# A minibinder for an Anderseniella S4 domain-containing protein

The target is an RNA-binding S4 domain-containing protein from unclassified Anderseniella, possibly a single domain of it: MADEAGRDVQRVDRWLWFARFVKTRALAQRLVAKGKVRVNRTRVTKPSQLVSPGDVVSLMNRDHIKVVEVVATGTRRGPAPEARLLYCEINPASDSAPCTATHHVRTSTLDDPPRKCKFTGNPPDTGNS

The starting design is a 63-residue, three-helix minibinder: QKIYYETIREFMLDFLKDQKEKAKGSKELEKLLDEYEKAVKNGQYFDQDAFEDMKAEVKKKLK

Co-folded model of the target and the binder:
Amino acid sequence: MADEAGRDVQRVDRWLWFARFVKTRALAQRLVAKGKVRVNRTRVTKPSQLVSPGDVVSLMNRDHIKVVEVVATGTRRGPAPEARLLYCEINPASDSAPCTATHHVRTSTLDDPPRKCKFTGNPPDTGNS
Amino acid sequence: QKIYYETIREFMLDFLKDQKEKAKGSKELEKLLDEYEKAVKNGQYFDQDAFEDMKAEVKKKLK
């Protein structure tokens, strides 16, 4: 794996497994192939898609969506405390607090987040009778 | 921030697209899903809870 040492990049399927978002690499590969993973908002279908620190990875597994920022590539699937060092979660409640350690001053624009909406896309419940 | 909500929106659209394929044969459901798709595309942003609510509404209408 020349890329990991030289350019600090890692296959997304391996990274997901190292970071313990999935129990097996096979599941990681399957989720990517099924379009359940996005990198920087772009759907990826190649498990070999590369990620690097600063990228945003999102996945949907069993109806739960996680959105995370890559903090580091991994070298092995270690215990959970080690895995947590590879990423930082991005949540709506922490919109103004990016995961990178170098960001505690808002020098890039922290525009107002998009207005959060409750889903009320509600056709009439009284349909035809 | 924006990335989170954009990501949710894309997953919501994927879900609706899949449900529209399953709903072929029901004009009622196709209309409902088209309305939901329009709401998601109109620049409204939803979180995970809203996505779960949408899935619950769709499942309720599917019987």

Binder helix 1 lies along target strands carrying Arg38, Ser58, Met60, Ile65 and Val67, and reaches loop residues Arg41, Arg43 and Pro92. Helix 3 meets the target's Asp63 and Ile65, while helices 2 and 3 and the loop between them surround its Phe119. All structures and binding effects here are computed, not measured. Mutations are always in the binder, and each mutant is built from and compared with the best design so far.

## Helix 3 and the central patch

The first mutant combines Asp14→Arg and Gln48→Thr. Asp14 forms salt bridges with target Arg38 and Arg43, and Gln48 hydrogen-bonds to the target backbone at Asp63 and Ile65. With these mutations introduced, predicted affinity falls. No reliable binding mode emerges. Placing arginine beside arginines is a plausible cause, though the mutations are not separated.

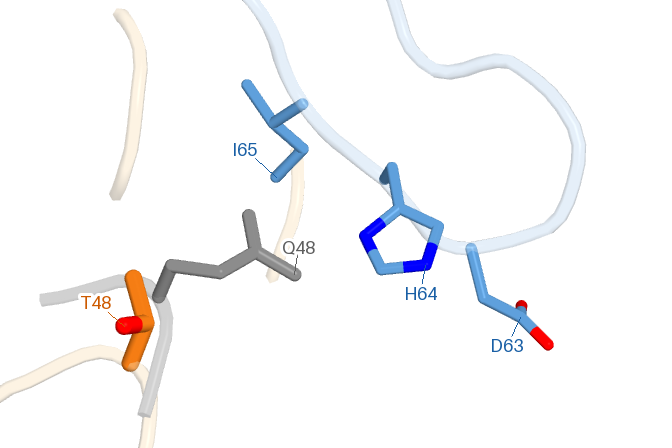
Gln48→Thr overlaid on the earlier pose near target Asp63, His64 and Ile65, with the old side chain gray, the new one orange and target residues blue. The close-ups each come from a single predicted structure, whose polar contacts are dashed; a bond that most other predictions lack is treated as absent in the text.

Ala50→Asp changes a residue resting on target Phe119, and Lys61→Ile one with no lasting contact. The pair weakens predicted affinity. The model cannot place this binder with confidence, perhaps because a carboxylate is costly to bury against an aromatic ring.

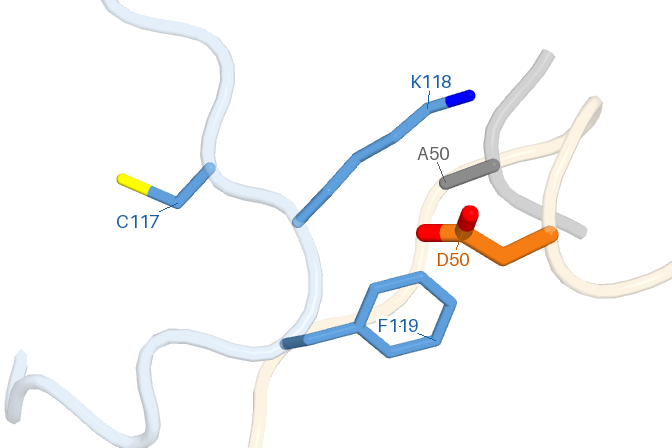
Ala50→Asp near target Cys117, Lys118 and Phe119.

Phe51→Lys replaces a ring lying on target Met60 and Ile65, and Lys55→Glu reverses the charge paired with target Asp63. This mutant is predicted to be the weaker binder. Its position is uncertain, and either a buried lysine or repulsion between acids could be responsible.

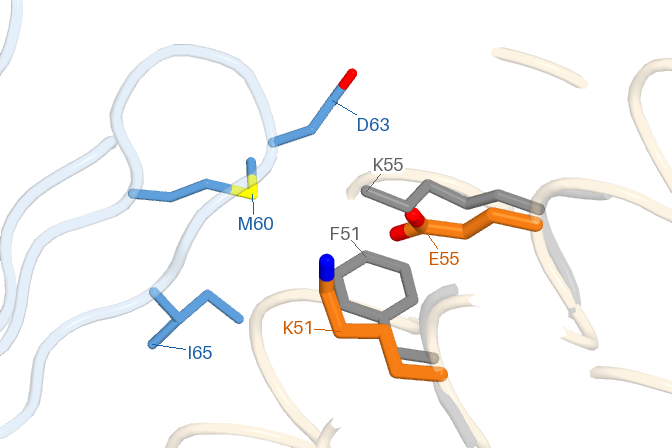
Phe51→Lys and Lys55→Glu overlaid on the earlier pose near target Met60, Asp63 and Ile65.

Next come Gln1→Ser and Phe11→His. Gln1 grazes target Asp111, while Phe11 sits among target Lys36, Arg38, Leu59, Met60 and Ile65. The computed effect on binding is about neutral, and neither is kept. In a shifted pose, Ser1 hydrogen-bonds to target Pro92 and Asp95, and His11 to Ser58. Binder Phe46 leaves target Phe119, which may offset those gains.

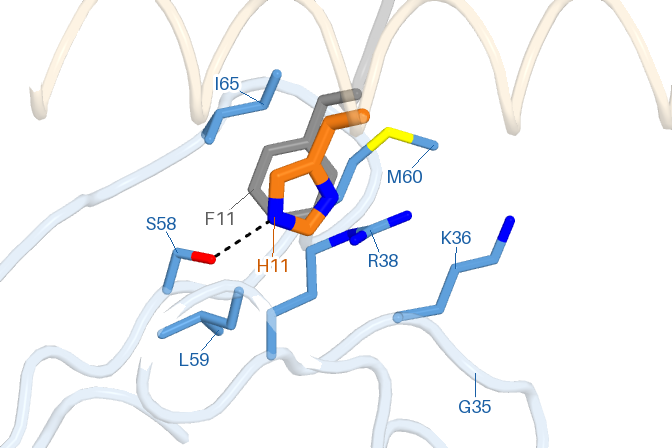
Phe11→His among target Lys36, Arg38, Ser58, Met60 and Ile65.

Phe11→Ser alters the same central contact on its own. Once it is made, the binder is expected to grip more loosely. No dependable pose is found, suggesting that serine is too small to fill the space a ring occupies.

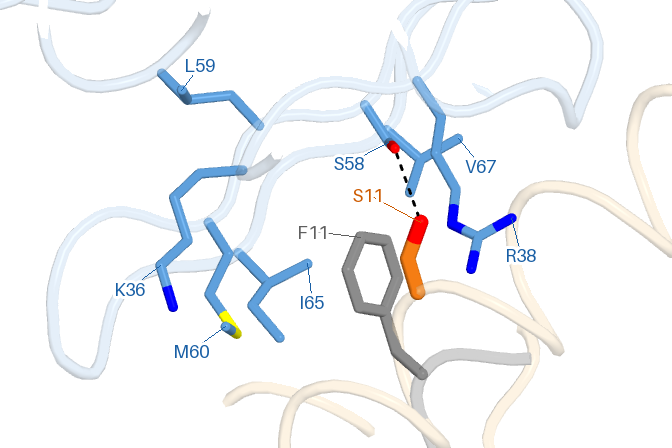
Phe11→Ser near target Arg38, Ser58, Met60 and Ile65.

## Helix 1 along the target's strands

Glu10→Asp shortens the acid paired with target Arg38, and Lys55→Val replaces the lysine bonded to target Asp63. Following these mutations, the modelled complex is more stable, and it becomes the best design so far. The binder shifts, with Asp10 staying against Arg38 and forming a salt bridge to target Arg41, while Val55 only brushes Asp63. The shorter acid may suit the arginines better, but the credit belongs to the pair.

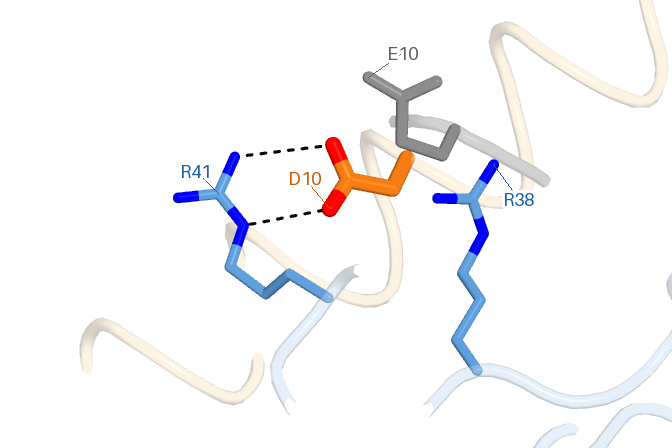
Glu10→Asp beside target Arg38 and Arg41.

Tyr5→Lys and Thr7→Phe alter residues touching target Pro92 and Val67, respectively. With both introduced, predicted affinity drops. Lys5 makes no lasting contact, and Phe7 spreads across target Asn40, Arg41, Val56, Ser58 and Val67. Binder Ile3 loses Arg41, so the added bulk may displace the helix, although losing the tyrosine could matter too.

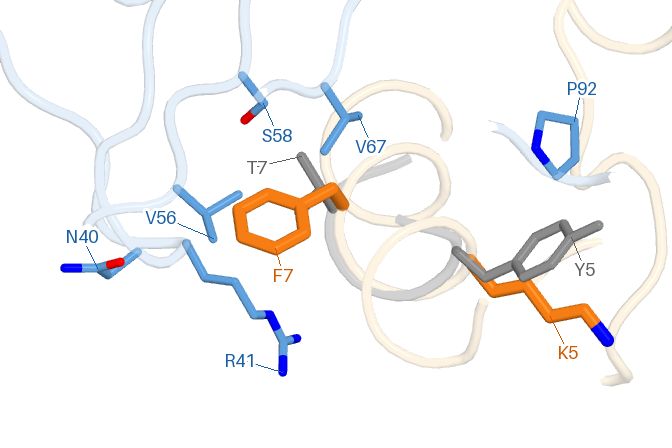
Thr7→Phe and Tyr5→Lys near target Arg41, Val56, Val67 and Pro92.

Phe11→His now appears alone, where the phenylalanine contacts target Lys36, Arg38, Ser58, Leu59, Met60 and Ile65. It improves predicted affinity and is carried forward. His11 retains most of that packing and hydrogen-bonds to Ser58, while binder Phe15 gains Met60. A polar ring seems to suit this partly polar patch. The earlier neutral result came with a different background and an accompanying mutation.

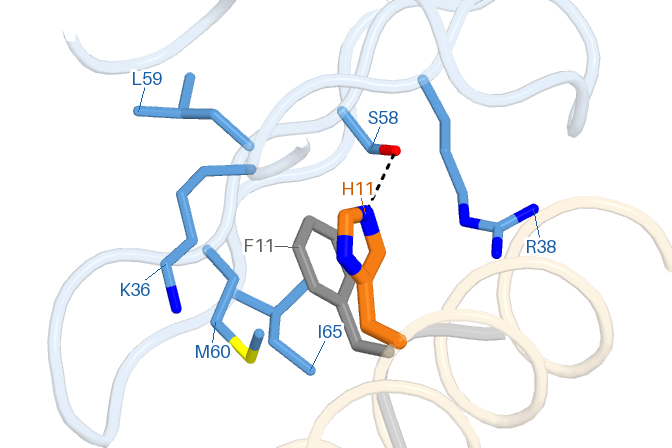
Phe11→His near target Arg38, Ser58, Met60 and Ile65, with the old binder overlaid on the new pose.

## The flanks of the interface

Glu35→Lys and Tyr36→Phe change helix 2 residues that both touch target Phe119. The mutant is predicted to be neither stronger nor weaker, and is set aside. Both positions lose contact as the pose moves, while binder Ile8 gains target Val67. This edge of the Phe119 patch appears tolerant.

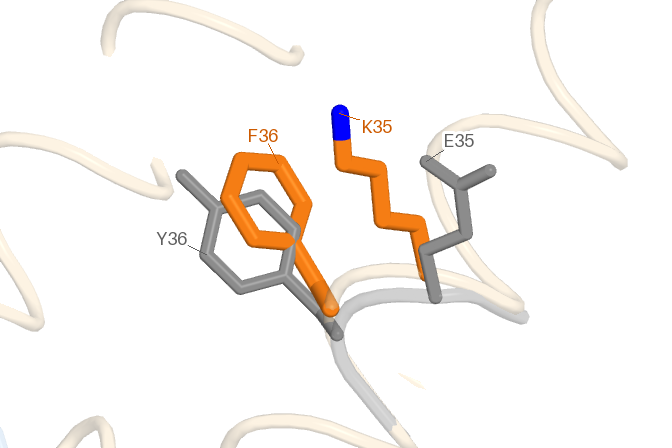
Glu35→Lys and Tyr36→Phe, with the old binder overlaid on the new pose and no target residue close enough to draw.

Glu6→Trp removes an acid paired with target Arg41. It comes with Gln48→Thr, where the glutamine hydrogen-bonds to target His64 and the neighboring backbone. The computed verdict is roughly neutral, and neither is retained. Trp6 still lies against Arg41, Thr48 rests on target Ile65, and binder Asp18 pairs with target Lys36. New contacts may compensate for the lost bonds. Thr48 can evidently be tolerated, which casts more suspicion on Asp14→Arg in the first mutant.

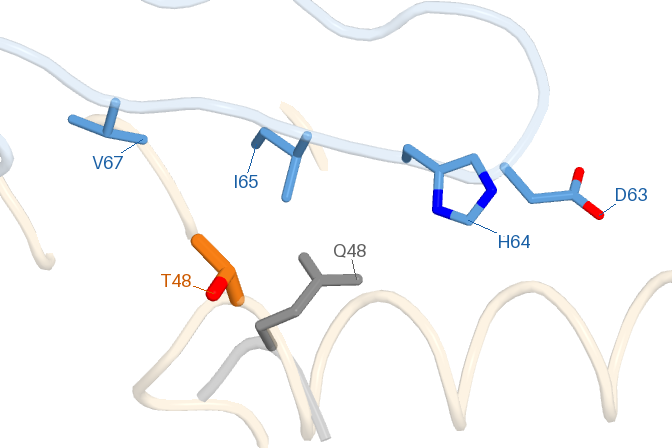
Gln48→Thr near target Asp63, His64, Ile65 and Val67.

Gln48→Arg changes that same glutamine, and Phe51→Met replaces the ring on target Met60, Asp63 and Ile65. Once both are made, the predicted grip loosens. Arg48 lies against Ile65 without the former hydrogen bonds, and Met51 scarcely reaches it. Together with the earlier lysine mutant, this suggests that position 51 benefits from an aromatic ring, though neither test isolates it.

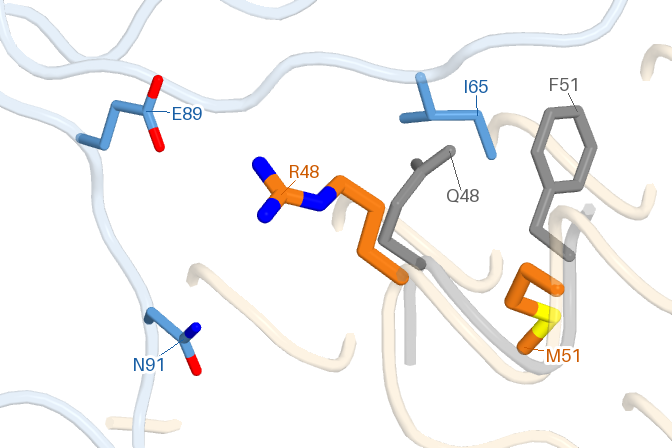
Gln48→Arg and Phe51→Met near target Ile65, Glu89 and Asn91, with the old binder overlaid on the new pose.

Gln1→Ser and Glu6→Met replace residues that meet target Asp95 and Arg41, respectively. Following them, the modelled complex is much more stable and becomes the best design so far. Ser1 tucks against target Pro92 and makes a backbone hydrogen bond to Asp95, while Met6 lies along Arg41. Binder Met12 and Val40 gain target Phe119, although Asp14 loses target Arg43. Better seating of helix 1 may explain the gain, but neither mutation is tested alone.

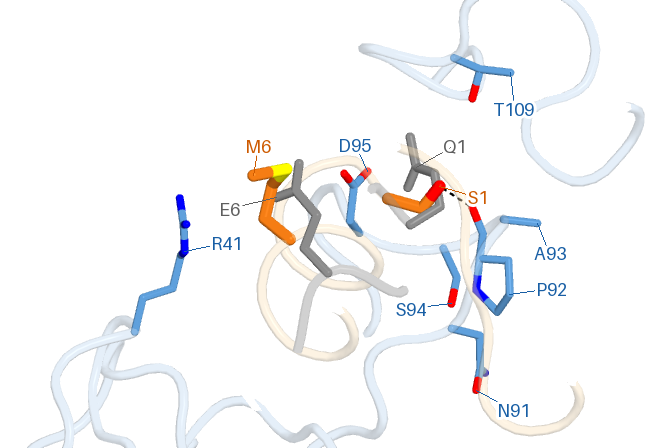
Gln1→Ser and Glu6→Met near target Arg41, Pro92 and Asp95.

## The loops and the start of helix 1

Lys2→Glu changes a residue with no lasting contact, and Phe46→Asp one lying on target Cys117 and Phe119. With these introduced, predicted affinity falls. Neither acid engages the target, and binder Met12 and Tyr36 also lose Phe119, suggesting that the hydrophobic cluster there loosens.

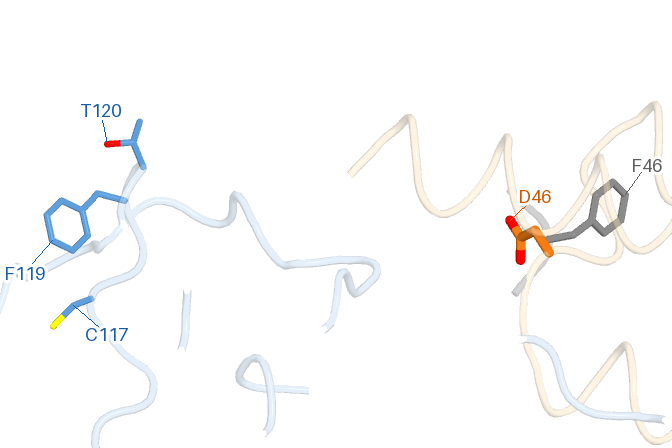
Phe46→Asp near target Cys117, Phe119 and Thr120.

Thr7→Ala trims a residue on target Val67, again alongside Phe46→Asp at the Phe119 patch. The combination weakens predicted affinity. Ala7 still reaches Val67, but Asp46 is disengaged and the same neighbors leave Phe119, pointing toward the shared mutation.

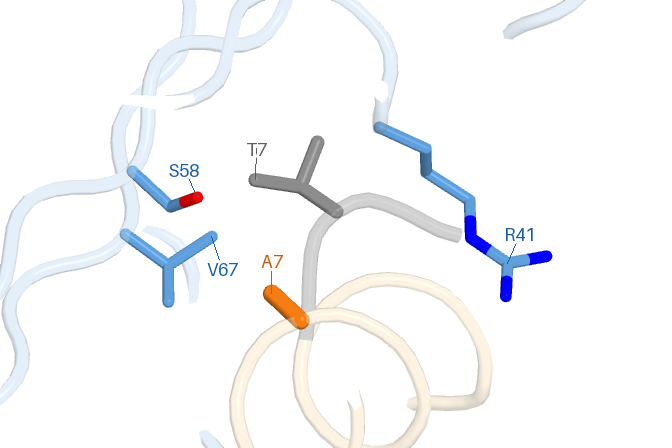
Thr7→Ala near target Arg41, Ser58 and Val67.

Ser26→Asn and Asp49→Pro both alter residues without persistent target contacts. This mutant is expected to be the weaker binder. Neither new residue engages the target, yet binder Met12, Tyr36 and Val40 all leave target Phe119. Proline may disturb the start of helix 3 and so act indirectly.

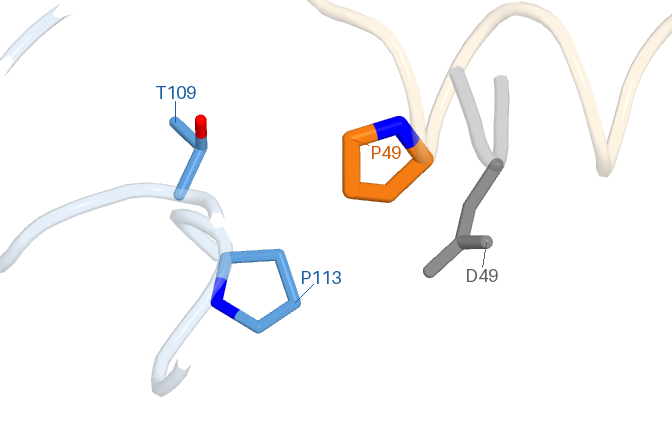
Asp49→Pro near target Thr109 and Pro113.

Lys2→Glu is then tested alone, at a position that makes no sustained contact. Its computed effect is unfavorable. The pose shifts and Glu2 remains unengaged, so the contacts do not explain the loss.

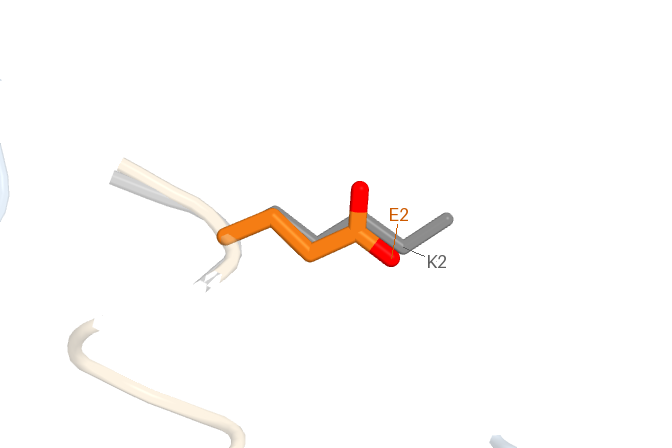
Lys2→Glu, with the old binder overlaid on the new pose and no target residue close enough to draw.

Phe46→Asp by itself takes the ring away from target Cys117 and Phe119. Once it is made, the binder is predicted to grip far more loosely. Asp46 holds no contact, and binder Met12 and Tyr36 again lose Phe119, so Phe46 probably anchors this cluster. Why the paired versions lose less is unclear.

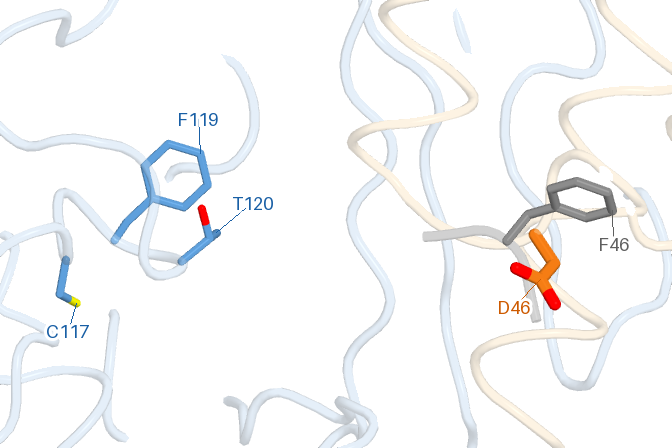
Phe46→Asp beside target Cys117, Phe119 and Thr120.

Met6→Arg changes the residue along target Arg41, and Asp10→Glu lengthens the acid bridging target Arg38 and Arg41. Following these mutations, the modelled complex is far less stable. Glu10 keeps both salt bridges, but Arg6 brings positive charge close to Arg41, and binder Met12 and Val40 slip off target Phe119. Repulsion is a likely cause, though the longer acid may contribute.

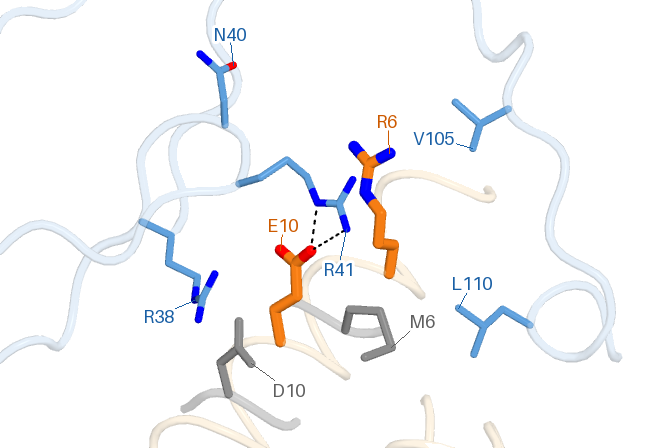
Asp10→Glu and Met6→Arg near target Arg38, Asn40 and Arg41.

## The whole interface

The best design overall carries Gln1→Ser, Glu6→Met, Glu10→Asp, Phe11→His and Lys55→Val. It has a confidently modelled interface and is predicted to bind far better than the start: SKIYYMTIRDHMLDFLKDQKEKAKGSKELEKLLDEYEKAVKNGQYFDQDAFEDMVAEVKKKLK

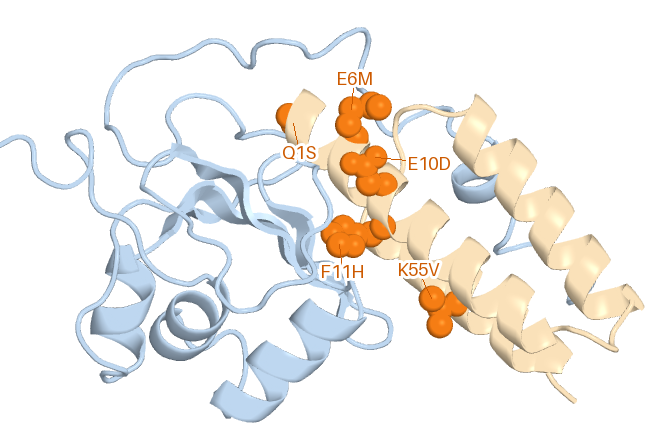
The final complex, with the target pale blue, the binder pale orange and side chains that differ from the start as orange spheres.

Against target Phe119, the predictions favor a hydrophobic cluster built around binder Phe46, with Met12, Val40, Ala50 and Met54 alongside. At the target's Ser58, Met60 and Ile65, they favor a hydrogen-bonding ring at binder position 11, and probably an aromatic one at 51. Target Arg38 and Arg41 are best met by aspartates at binder positions 10 and 14, with methionine at 6 and serine at 1 favored as a pair.

The predictions argue against an acid at position 46, serine at 11 and glutamate at 2. Less directly, because the evidence comes from paired mutations, they also discourage arginine at 6 or 14, bulk at 7, proline at 49 and charge at 50 or 51.